A phenylalanine in a loop, with a leucine beside it, marked the binding site on this DUF2380 domain-containing protein from Methylococcaceae.

Target sequence: MKIIGLILAVYLAFSHPVNAAPRIAVLNFELRDITTLPNTPNELTRTASMKPLLEQAISKLGDYEIVQININEQNAATAGAGYLFDFDEIAAKLGRQSGAEWVVVGRHSKGSFLYSYVMAHLIGVKTESLAGNYSVELKGTHQTVTERGVSALAKKLTARIMRLSNSAS

Starting minibinder, 78 residues: MSERERHLAIARSIAGKMTPEEALNYLKRIAAEIKDSEDKESAEEMVRLIESGEVDPKAGLIDILAALMDFAAREAEQ

Structure prediction before any mutation:
Amino acid sequence: MKIIGLILAVYLAFSHPVNAAPRIAVLNFELRDITTLPNTPNELTRTASMKPLLEQAISKLGDYEIVQININEQNAATAGAGYLFDFDEIAAKLGRQSGAEWVVVGRHSKGSFLYSYVMAHLIGVKTESLAGNYSVELKGTHQTVTERGVSALAKKLTARIMRLSNSAS
Amino acid sequence: MSERERHLAIARSIAGKMTPEEALNYLKRIAAEIKDSEDKESAEEMVRLIESGEVDPKAGLIDILAALMDFAAREAEQ
Repeated sequence: MKIIGLILAVYLAFSHPVNAAPRIAVLNFELRDITTLPNTPNELTRTASMKPLLEQAISKLGDYEIVQININEQNAATAGAGYLFDFDEIAAKLGRQSGAEWVVVGRHSKGSFLYSYVMAHLIGVKTESLAGNYSVELKGTHQTVTERGVSALAKKLTARIMRLSNSAS
Repeated sequence: MSERERHLAIARSIAGKMTPEEALNYLKRIAAEIKDSEDKESAEEMVRLIESGEVDPKAGLIDILAALMDFAAREAEQ
């Protein structure tokens, strides 16, 4: 009995995860189109691809845990287009409800047929506040342009997460 | 007025002097002269959308012209 208590305490200390994988939730990207041109099915598909592309790019960059936000909870939280992008505390609440530590709120901002921006707000769930605001220009509409831009965005996001996680520890 | 809004105003003035057929033909000439392969492909896609009737010729020309002015302004700032 006397040595079992020490062994258990040592075991529990060693069995606690060190540098547990950051838990990240990525929301569906919102298309904000300020052109006078119609949105084509290809453009809508392009914007819809940005969430899974970003999740894949984040996973390739390191040991991260992607957490899915319940769609019914997301729909109940938003007051309309742009709402979750503008209100950090609401985005943080969605992340907390799903066990995320970080929420990425994405926007595809289309100002031209020739170029657009893929944008992300990084929200710290514990702080309920904006931890980073990133933007990458997409020149053209080709799939490889979208993939490269989303990968660049993933690098910015993960670099920030790692810096903040290391500082907080 | 933002620089983008100013470029759109200039592009509208240019297109306003044209018929729809003239705007399409001018856009085709612009697309042929573009050297950047991604910009050229995008301008050619706009031509196809206009020819299929999905985009108004003047609206398409205005968008492309304004974007090219945006790019030129960015280069001048370097």

All structures and changes in binding were computed, and none was measured at the bench.

The binder's third helix laid Glu45, Met46 and Leu49 against that phenylalanine, target Phe113. Its fourth helix covered target Leu114 and Tyr115, while binder Arg74 reached target Tyr117 and Glu137. Each variant was made from the baseline, the best design so far, and its mutations were kept only if it did better. Mutations always refer to the binder.

## Positions 43 and 46

With leucine in place of Ala43 and phenylalanine in place of Met46, the complex was predicted to form less readily. Met46 had rested on target Phe113, while Ala43 had no steady partner. A rigid ring may have fitted worse than flexible methionine, but no reliable pose emerged to show it.

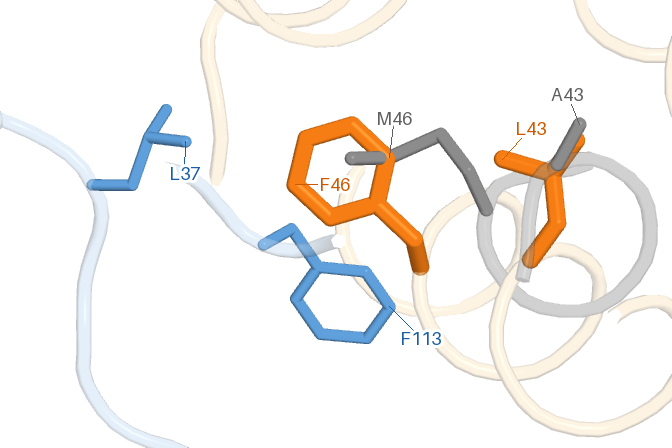
Phenylalanine for Met46 and leucine for Ala43 near target Leu37 and Phe113, with old side chains gray, new ones orange and target residues blue. The close-ups each come from a single predicted structure, whose polar contacts are dashed; the discussion ignores those that don't recur across predictions.

## Positions 43, 54 and 74

Leucine in place of Ala43, arginine in place of Glu54 and valine in place of Arg74 appeared detrimental to modelled binding. Leu43 reached target Leu114, and loop position 54 still only grazed target Pro38. Val74 leaned on target Lys139 but lacked arginine's hydrogen bond and salt bridge, and binder Asp39 lost its bridge to that lysine. The polar losses probably outweighed the new contacts.

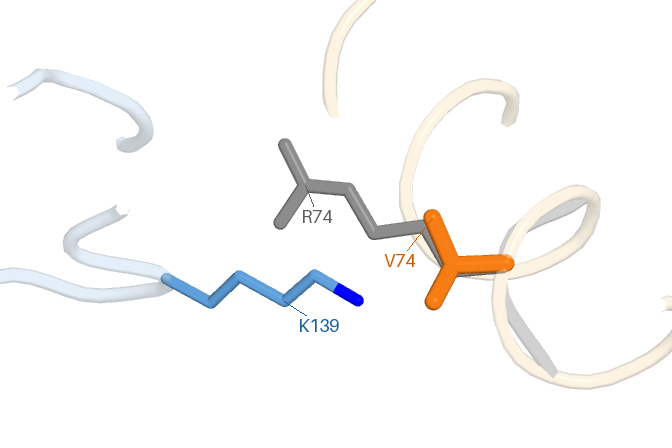
Valine for Arg74 beside target Lys139, with the old binder laid onto the new pose.

## Positions 64 and 74

For the binder carrying leucine in place of Ile64 and glutamine in place of Arg74, predicted association was strongly disfavored relative to the baseline. Its placement became uncertain. Ile64 had touched target Leu114, and neutral glutamine cannot form a salt bridge with target Glu137, so either change could have mattered.

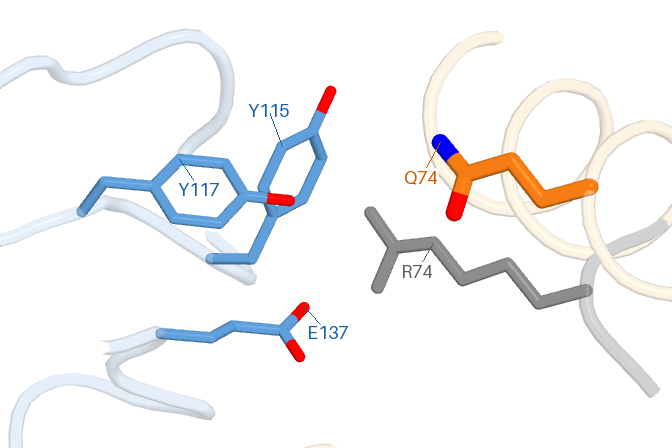
Glutamine for Arg74, with target Tyr115, Tyr117 and Glu137.

## Positions 26 and 43

Leucine in place of both Tyr26 and Ala43 boosted predicted affinity, and this variant became the baseline. Position 26, in the second helix, made no steady target contact either way. Leu43 met target Leu114, binder Glu38 engaged target Thr144 and Arg148, and binder Ser42 hydrogen-bonded to target Thr141. The third helix seemed better seated, though Leu43 had also been in two losing variants and could not be credited alone.

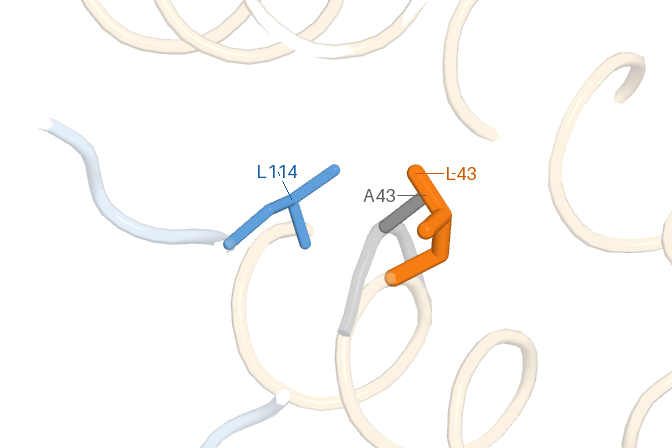
Leucine for Ala43 beside target Leu114.

## Positions 49 and 74

With isoleucine in place of Leu49 and alanine in place of Arg74, modelled association seemed to deteriorate sharply, leaving no trustworthy pose. Leu49 had lain against target Thr40 and Phe113, where a side chain branching nearer the backbone may have fitted poorly. Alanine also removed the charge that paired with target Glu137.

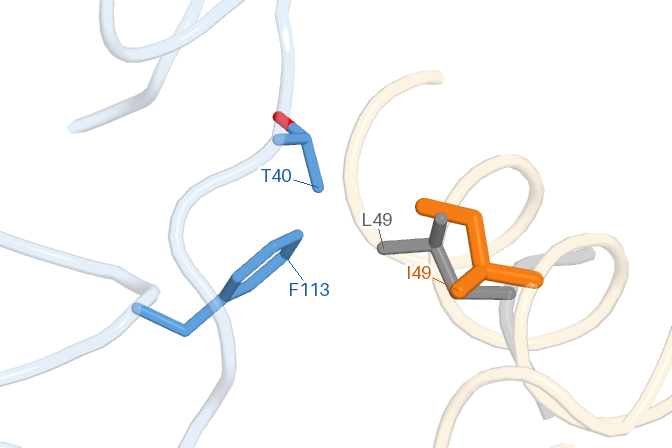
Isoleucine for Leu49 near target Thr40 and Phe113, with the variant laid onto the earlier pose.

## Positions 4, 38 and 59

Upon putting tyrosine in place of Arg4, lysine in place of Glu38 and serine in place of Ala59, the complex was predicted to form far less readily. Tyr4 kept the hydrogen bond to the backbone of target Gly111, and position 59 stayed marginal. The likeliest culprit was Lys38, which turned a salt bridge with target Arg148 into a meeting of positive charges.

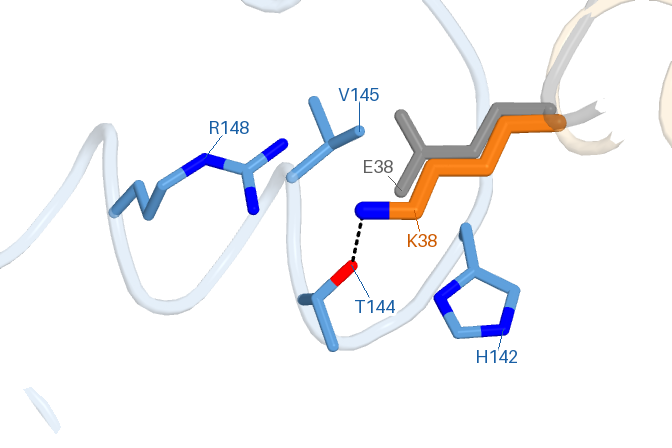
Lysine for Glu38, with target His142, Thr144, Val145 and Arg148.

## Positions 64, 67 and 70

Proline in place of Ile64, aspartate in place of Ala67 and leucine in place of Asp70 appeared severely detrimental to computed binding. The original residues had covered target Leu114 and Tyr115, and the variant found no convincing pose. All three were suspect: proline disrupts helices, aspartate brought charge to a nonpolar contact, and leucine could not hydrogen-bond to the tyrosine.

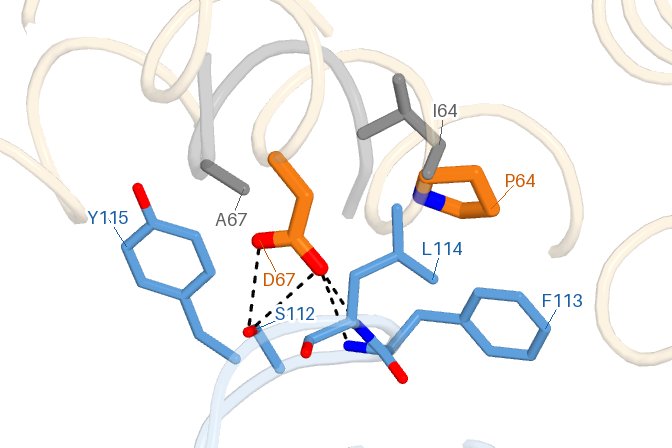
Aspartate for Ala67 and proline for Ile64, with target Ser112 through Tyr115.

## Positions 42 and 70

Leucine in place of Ser42 and phenylalanine in place of Asp70 compromised predicted affinity. Leu42 traded the hydrogen bond to target Thr141 for contact with target Phe113, Leu114 and Gly140. Phe70 still touched target Tyr115 but without a hydrogen bond, and binder Glu38 and Glu45 lost polar contacts too. The added nonpolar surface apparently did not compensate.

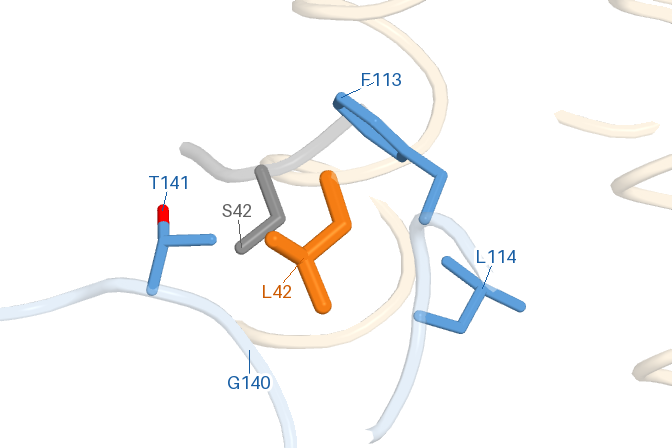
Leucine for Ser42, with target Phe113, Leu114, Gly140 and Thr141.

## Positions 71 and 74

For the binder carrying methionine in place of Phe71 and lysine in place of Arg74, modelled association was heavily disfavored. Lys74 kept the salt bridge to target Glu137 and hydrogen-bonded to target Tyr117. Phe71, however, had spanned target Leu114, Tyr115 and Lys139, whereas methionine merely brushed the leucine, which pointed to the missing ring.

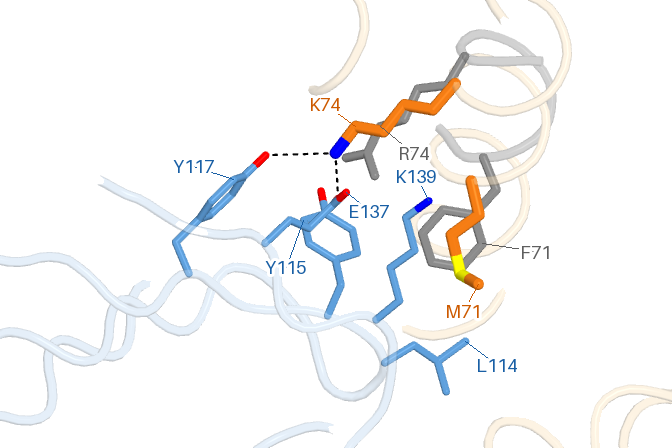
Lysine for Arg74 and methionine for Phe71, with target Leu114, Tyr115, Tyr117, Glu137 and Lys139.

## Position 42

With alanine in place of Ser42, predicted association seemed to deteriorate. Alanine touched target Phe113 but had no hydroxyl for target Thr141. Binder Glu38 and Glu45 also lost hydrogen bonds, suggesting that the serine supported a small polar network in this baseline.

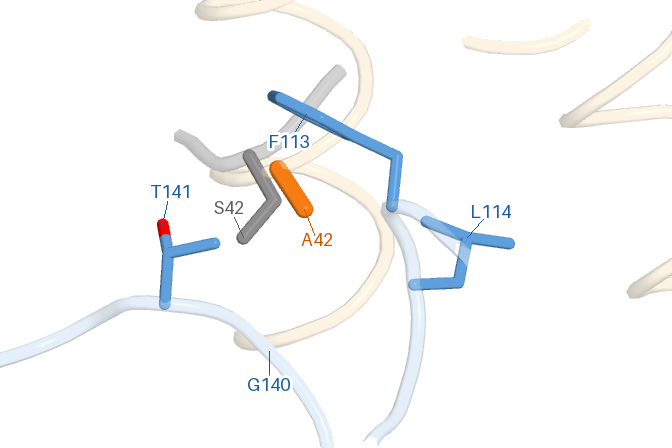
Alanine for Ser42, with target Phe113, Leu114, Gly140 and Thr141.

## Positions 38, 41 and 42

Upon putting proline in place of Glu38, leucine in place of Glu41 and alanine in place of Ser42, the complex was predicted to form much less readily. Ala42 behaved as before, and neither Pro38 nor Leu41 held a steady contact. Losing the salt bridge to target Arg148 plausibly deepened the penalty.

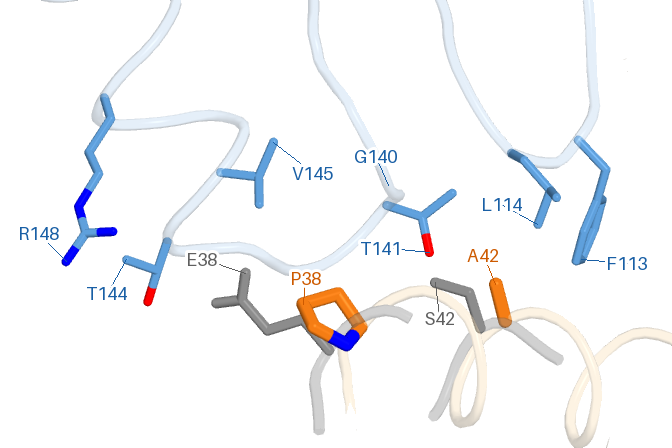
Alanine for Ser42 and proline for Glu38, with target Phe113, Thr141, Thr144 and Arg148.

## Position 39

Leucine in place of Asp39 appeared beneficial to predicted binding and was carried forward. The aspartate, originally paired with target Lys139, by now scarcely reached it, whereas leucine lay against it. Lysine has a long hydrocarbon stem beneath its charge, which probably suited a nonpolar neighbor. Meanwhile, target Leu114 gained contact with binder Leu68 and lost it with binder Leu43.

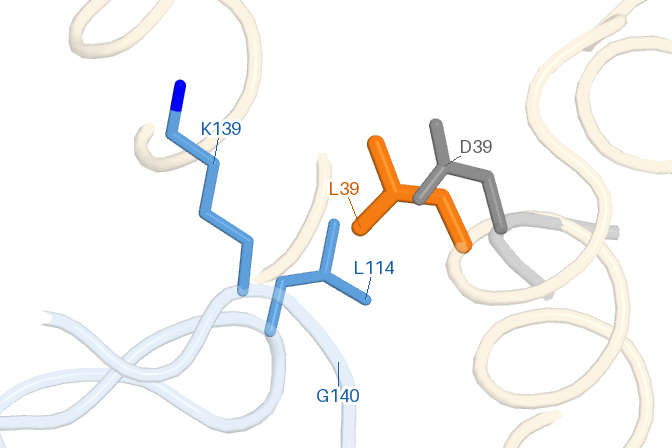
Leucine for Asp39, with target Leu114, Lys139 and Gly140.

## Positions 41 and 42

For the binder carrying aspartate in place of Glu41 and arginine in place of Ser42, computed association was disfavored relative to the new baseline. Asp41 lost a faint contact with target His142. Arg42 gained a salt bridge to target Glu43, but it approached the positive target Lys110, and the hydrogen bonds to target Thr141 disappeared, apparently a poor exchange.

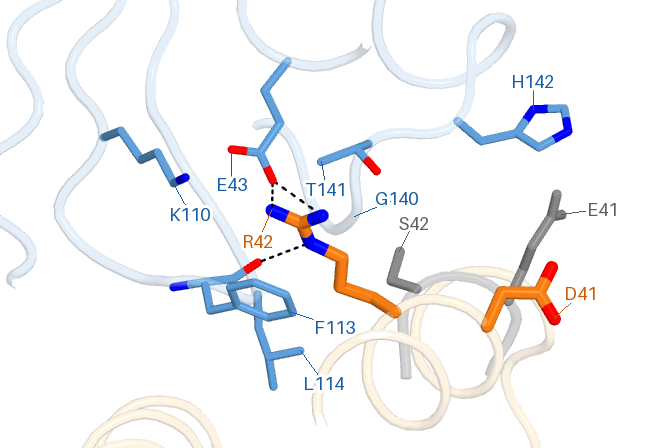
Arginine for Ser42 and aspartate for Glu41, with target Glu43, Lys110, Thr141 and His142.

## Positions 4, 39 and 42

Methionine in place of Arg4 and glutamate in place of both Leu39 and Ser42 severely compromised predicted affinity. The old residues had held target Gly111, Lys139 and Thr141, respectively. Without a dependable pose, the lost contacts could not be separated from the effect of added negative charge.

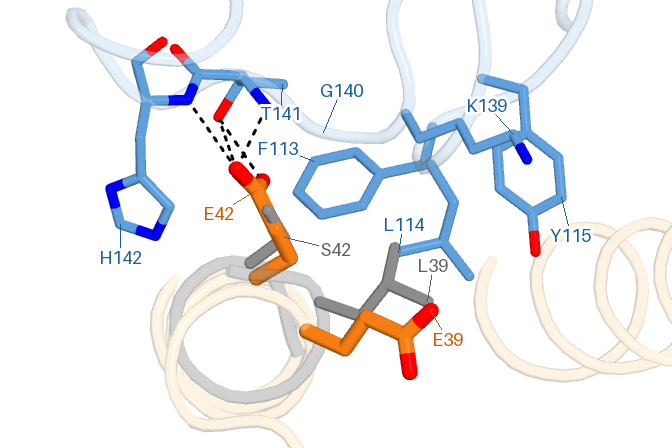
Glutamate for Ser42 and Leu39, with target Phe113, Leu114, Lys139 and Thr141.

## Positions 33, 38 and 42

With serine in place of Glu33, aspartate in place of Glu38 and alanine in place of Ser42, modelled association seemed to improve, and all three entered the baseline. Position 33 had no steady contact before or after. Asp38 kept target Val145 and Arg148 but released target Thr144, and Ala42 rested against target Thr141 without hydrogen bonds. Since alanine alone had hurt earlier, its effect probably depended on its neighbors, although the contacts did not explain the gain.

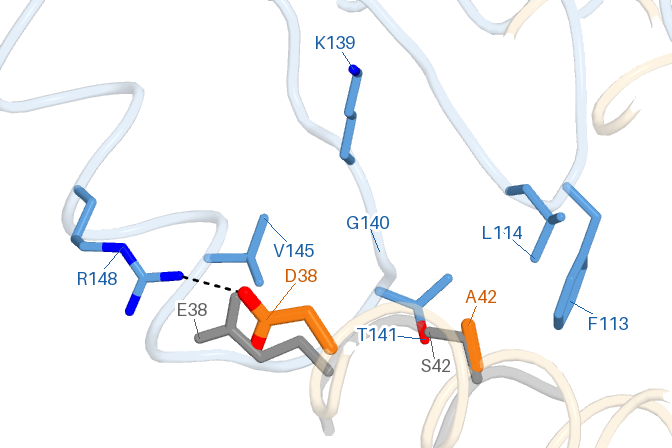
Aspartate for Glu38 and alanine for Ser42, with target Thr141, Val145 and Arg148.

## Positions 39 and 64

Upon putting isoleucine in place of Leu39 and leucine in place of Ile64, the complex was predicted to form less readily. Ile39 kept target Lys139 and added target Leu114, but Leu64 hardly reached that leucine, and binder Phe71 lost it. These side chains are isomers, so shape was the likely issue.

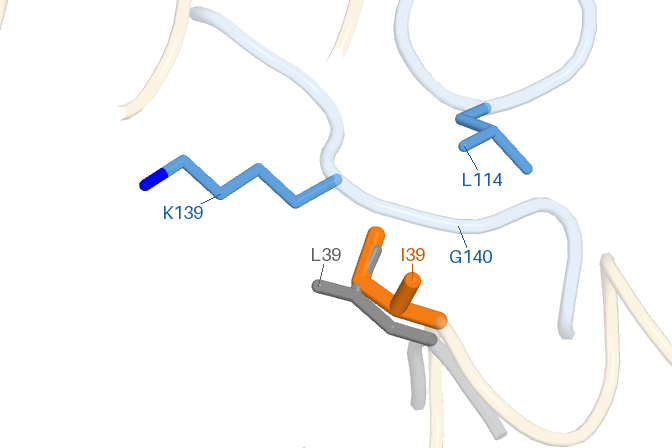
Isoleucine for Leu39, with target Leu114, Lys139 and Gly140.

## Positions 38, 59 and 71

Glutamate in place of Asp38, aspartate in place of Ala59 and methionine in place of Phe71 appeared detrimental to computed binding. Glu38 preserved the aspartate's contacts, and position 59 remained peripheral. Met71 lost target Tyr115, and binder Arg74 lost its hydrogen bond to target Tyr117, again suggesting a role for the ring.

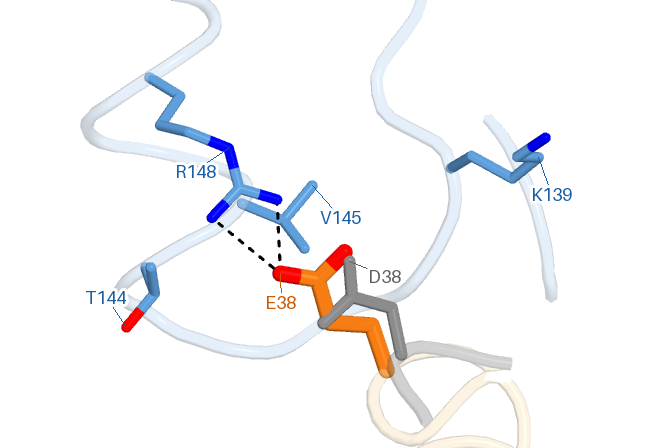
Glutamate for Asp38, with target Lys139, Thr144, Val145 and Arg148.

## Position 67

For the binder carrying leucine in place of Ala67, predicted association was strongly disfavored, and no credible pose remained. The alanine's methyl group had nestled against target Leu114 and Tyr115, where there was probably no room for leucine.

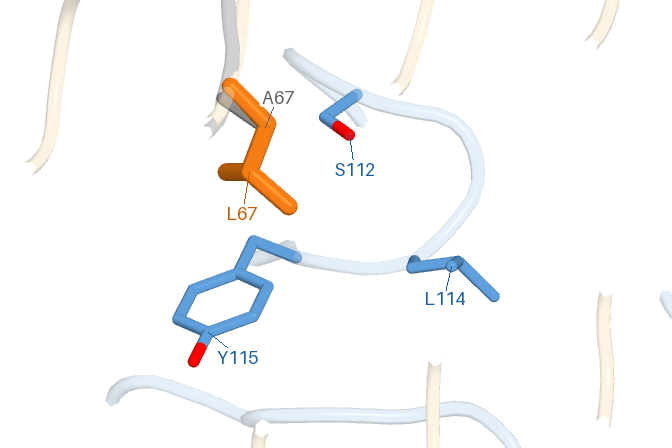
Leucine for Ala67, with target Ser112, Leu114 and Tyr115.

## The resulting design

The best design carried Leu26, Ser33, Asp38, Leu39, Ala42 and Leu43. It had a confidently modelled interface and was predicted to bind far better than the starting binder.

Final sequence: MSERERHLAIARSIAGKMTPEEALNLLKRIAASIKDSDLKEALEEMVRLIESGEVDPKAGLIDILAALMDFAAREAEQ

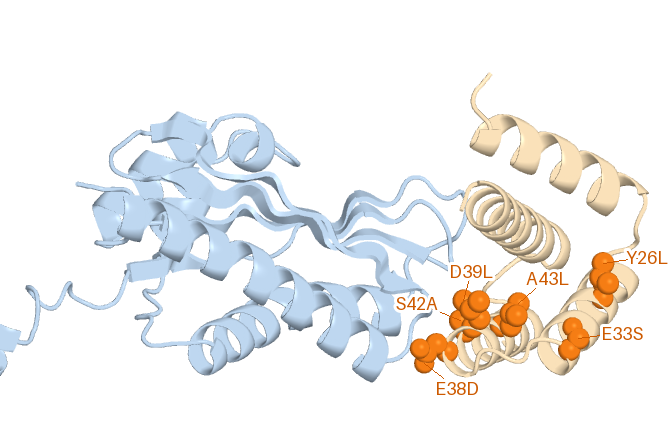
The final complex, with the target pale blue, the binder pale orange and side chains changed from the start as orange spheres.

The predictions favored a close nonpolar fit around target Phe113, Leu114 and Tyr115, supplied by binder Met46, Leu49, Ile64, a small Ala67 and an aromatic Phe71. Polar contacts framed this patch: binder Arg4, Asp63 and Asp70 hydrogen-bonded to the target stretch from Gly111 to Tyr115, and binder Arg74 paired with target Glu137. Every variant replacing Arg74 fared worse, though none changed it alone.

Along the binder's third helix, the predictions favored an acid at 38 facing target Arg148, leucine at 39 against target Lys139, and a small residue at 42 beside target Thr141, serine or alanine according to context. They argued most directly against bulk at 67 and, from combined mutations, against positive charge at 38, large side chains at 42, methionine at 71 and proline in the contacting helices.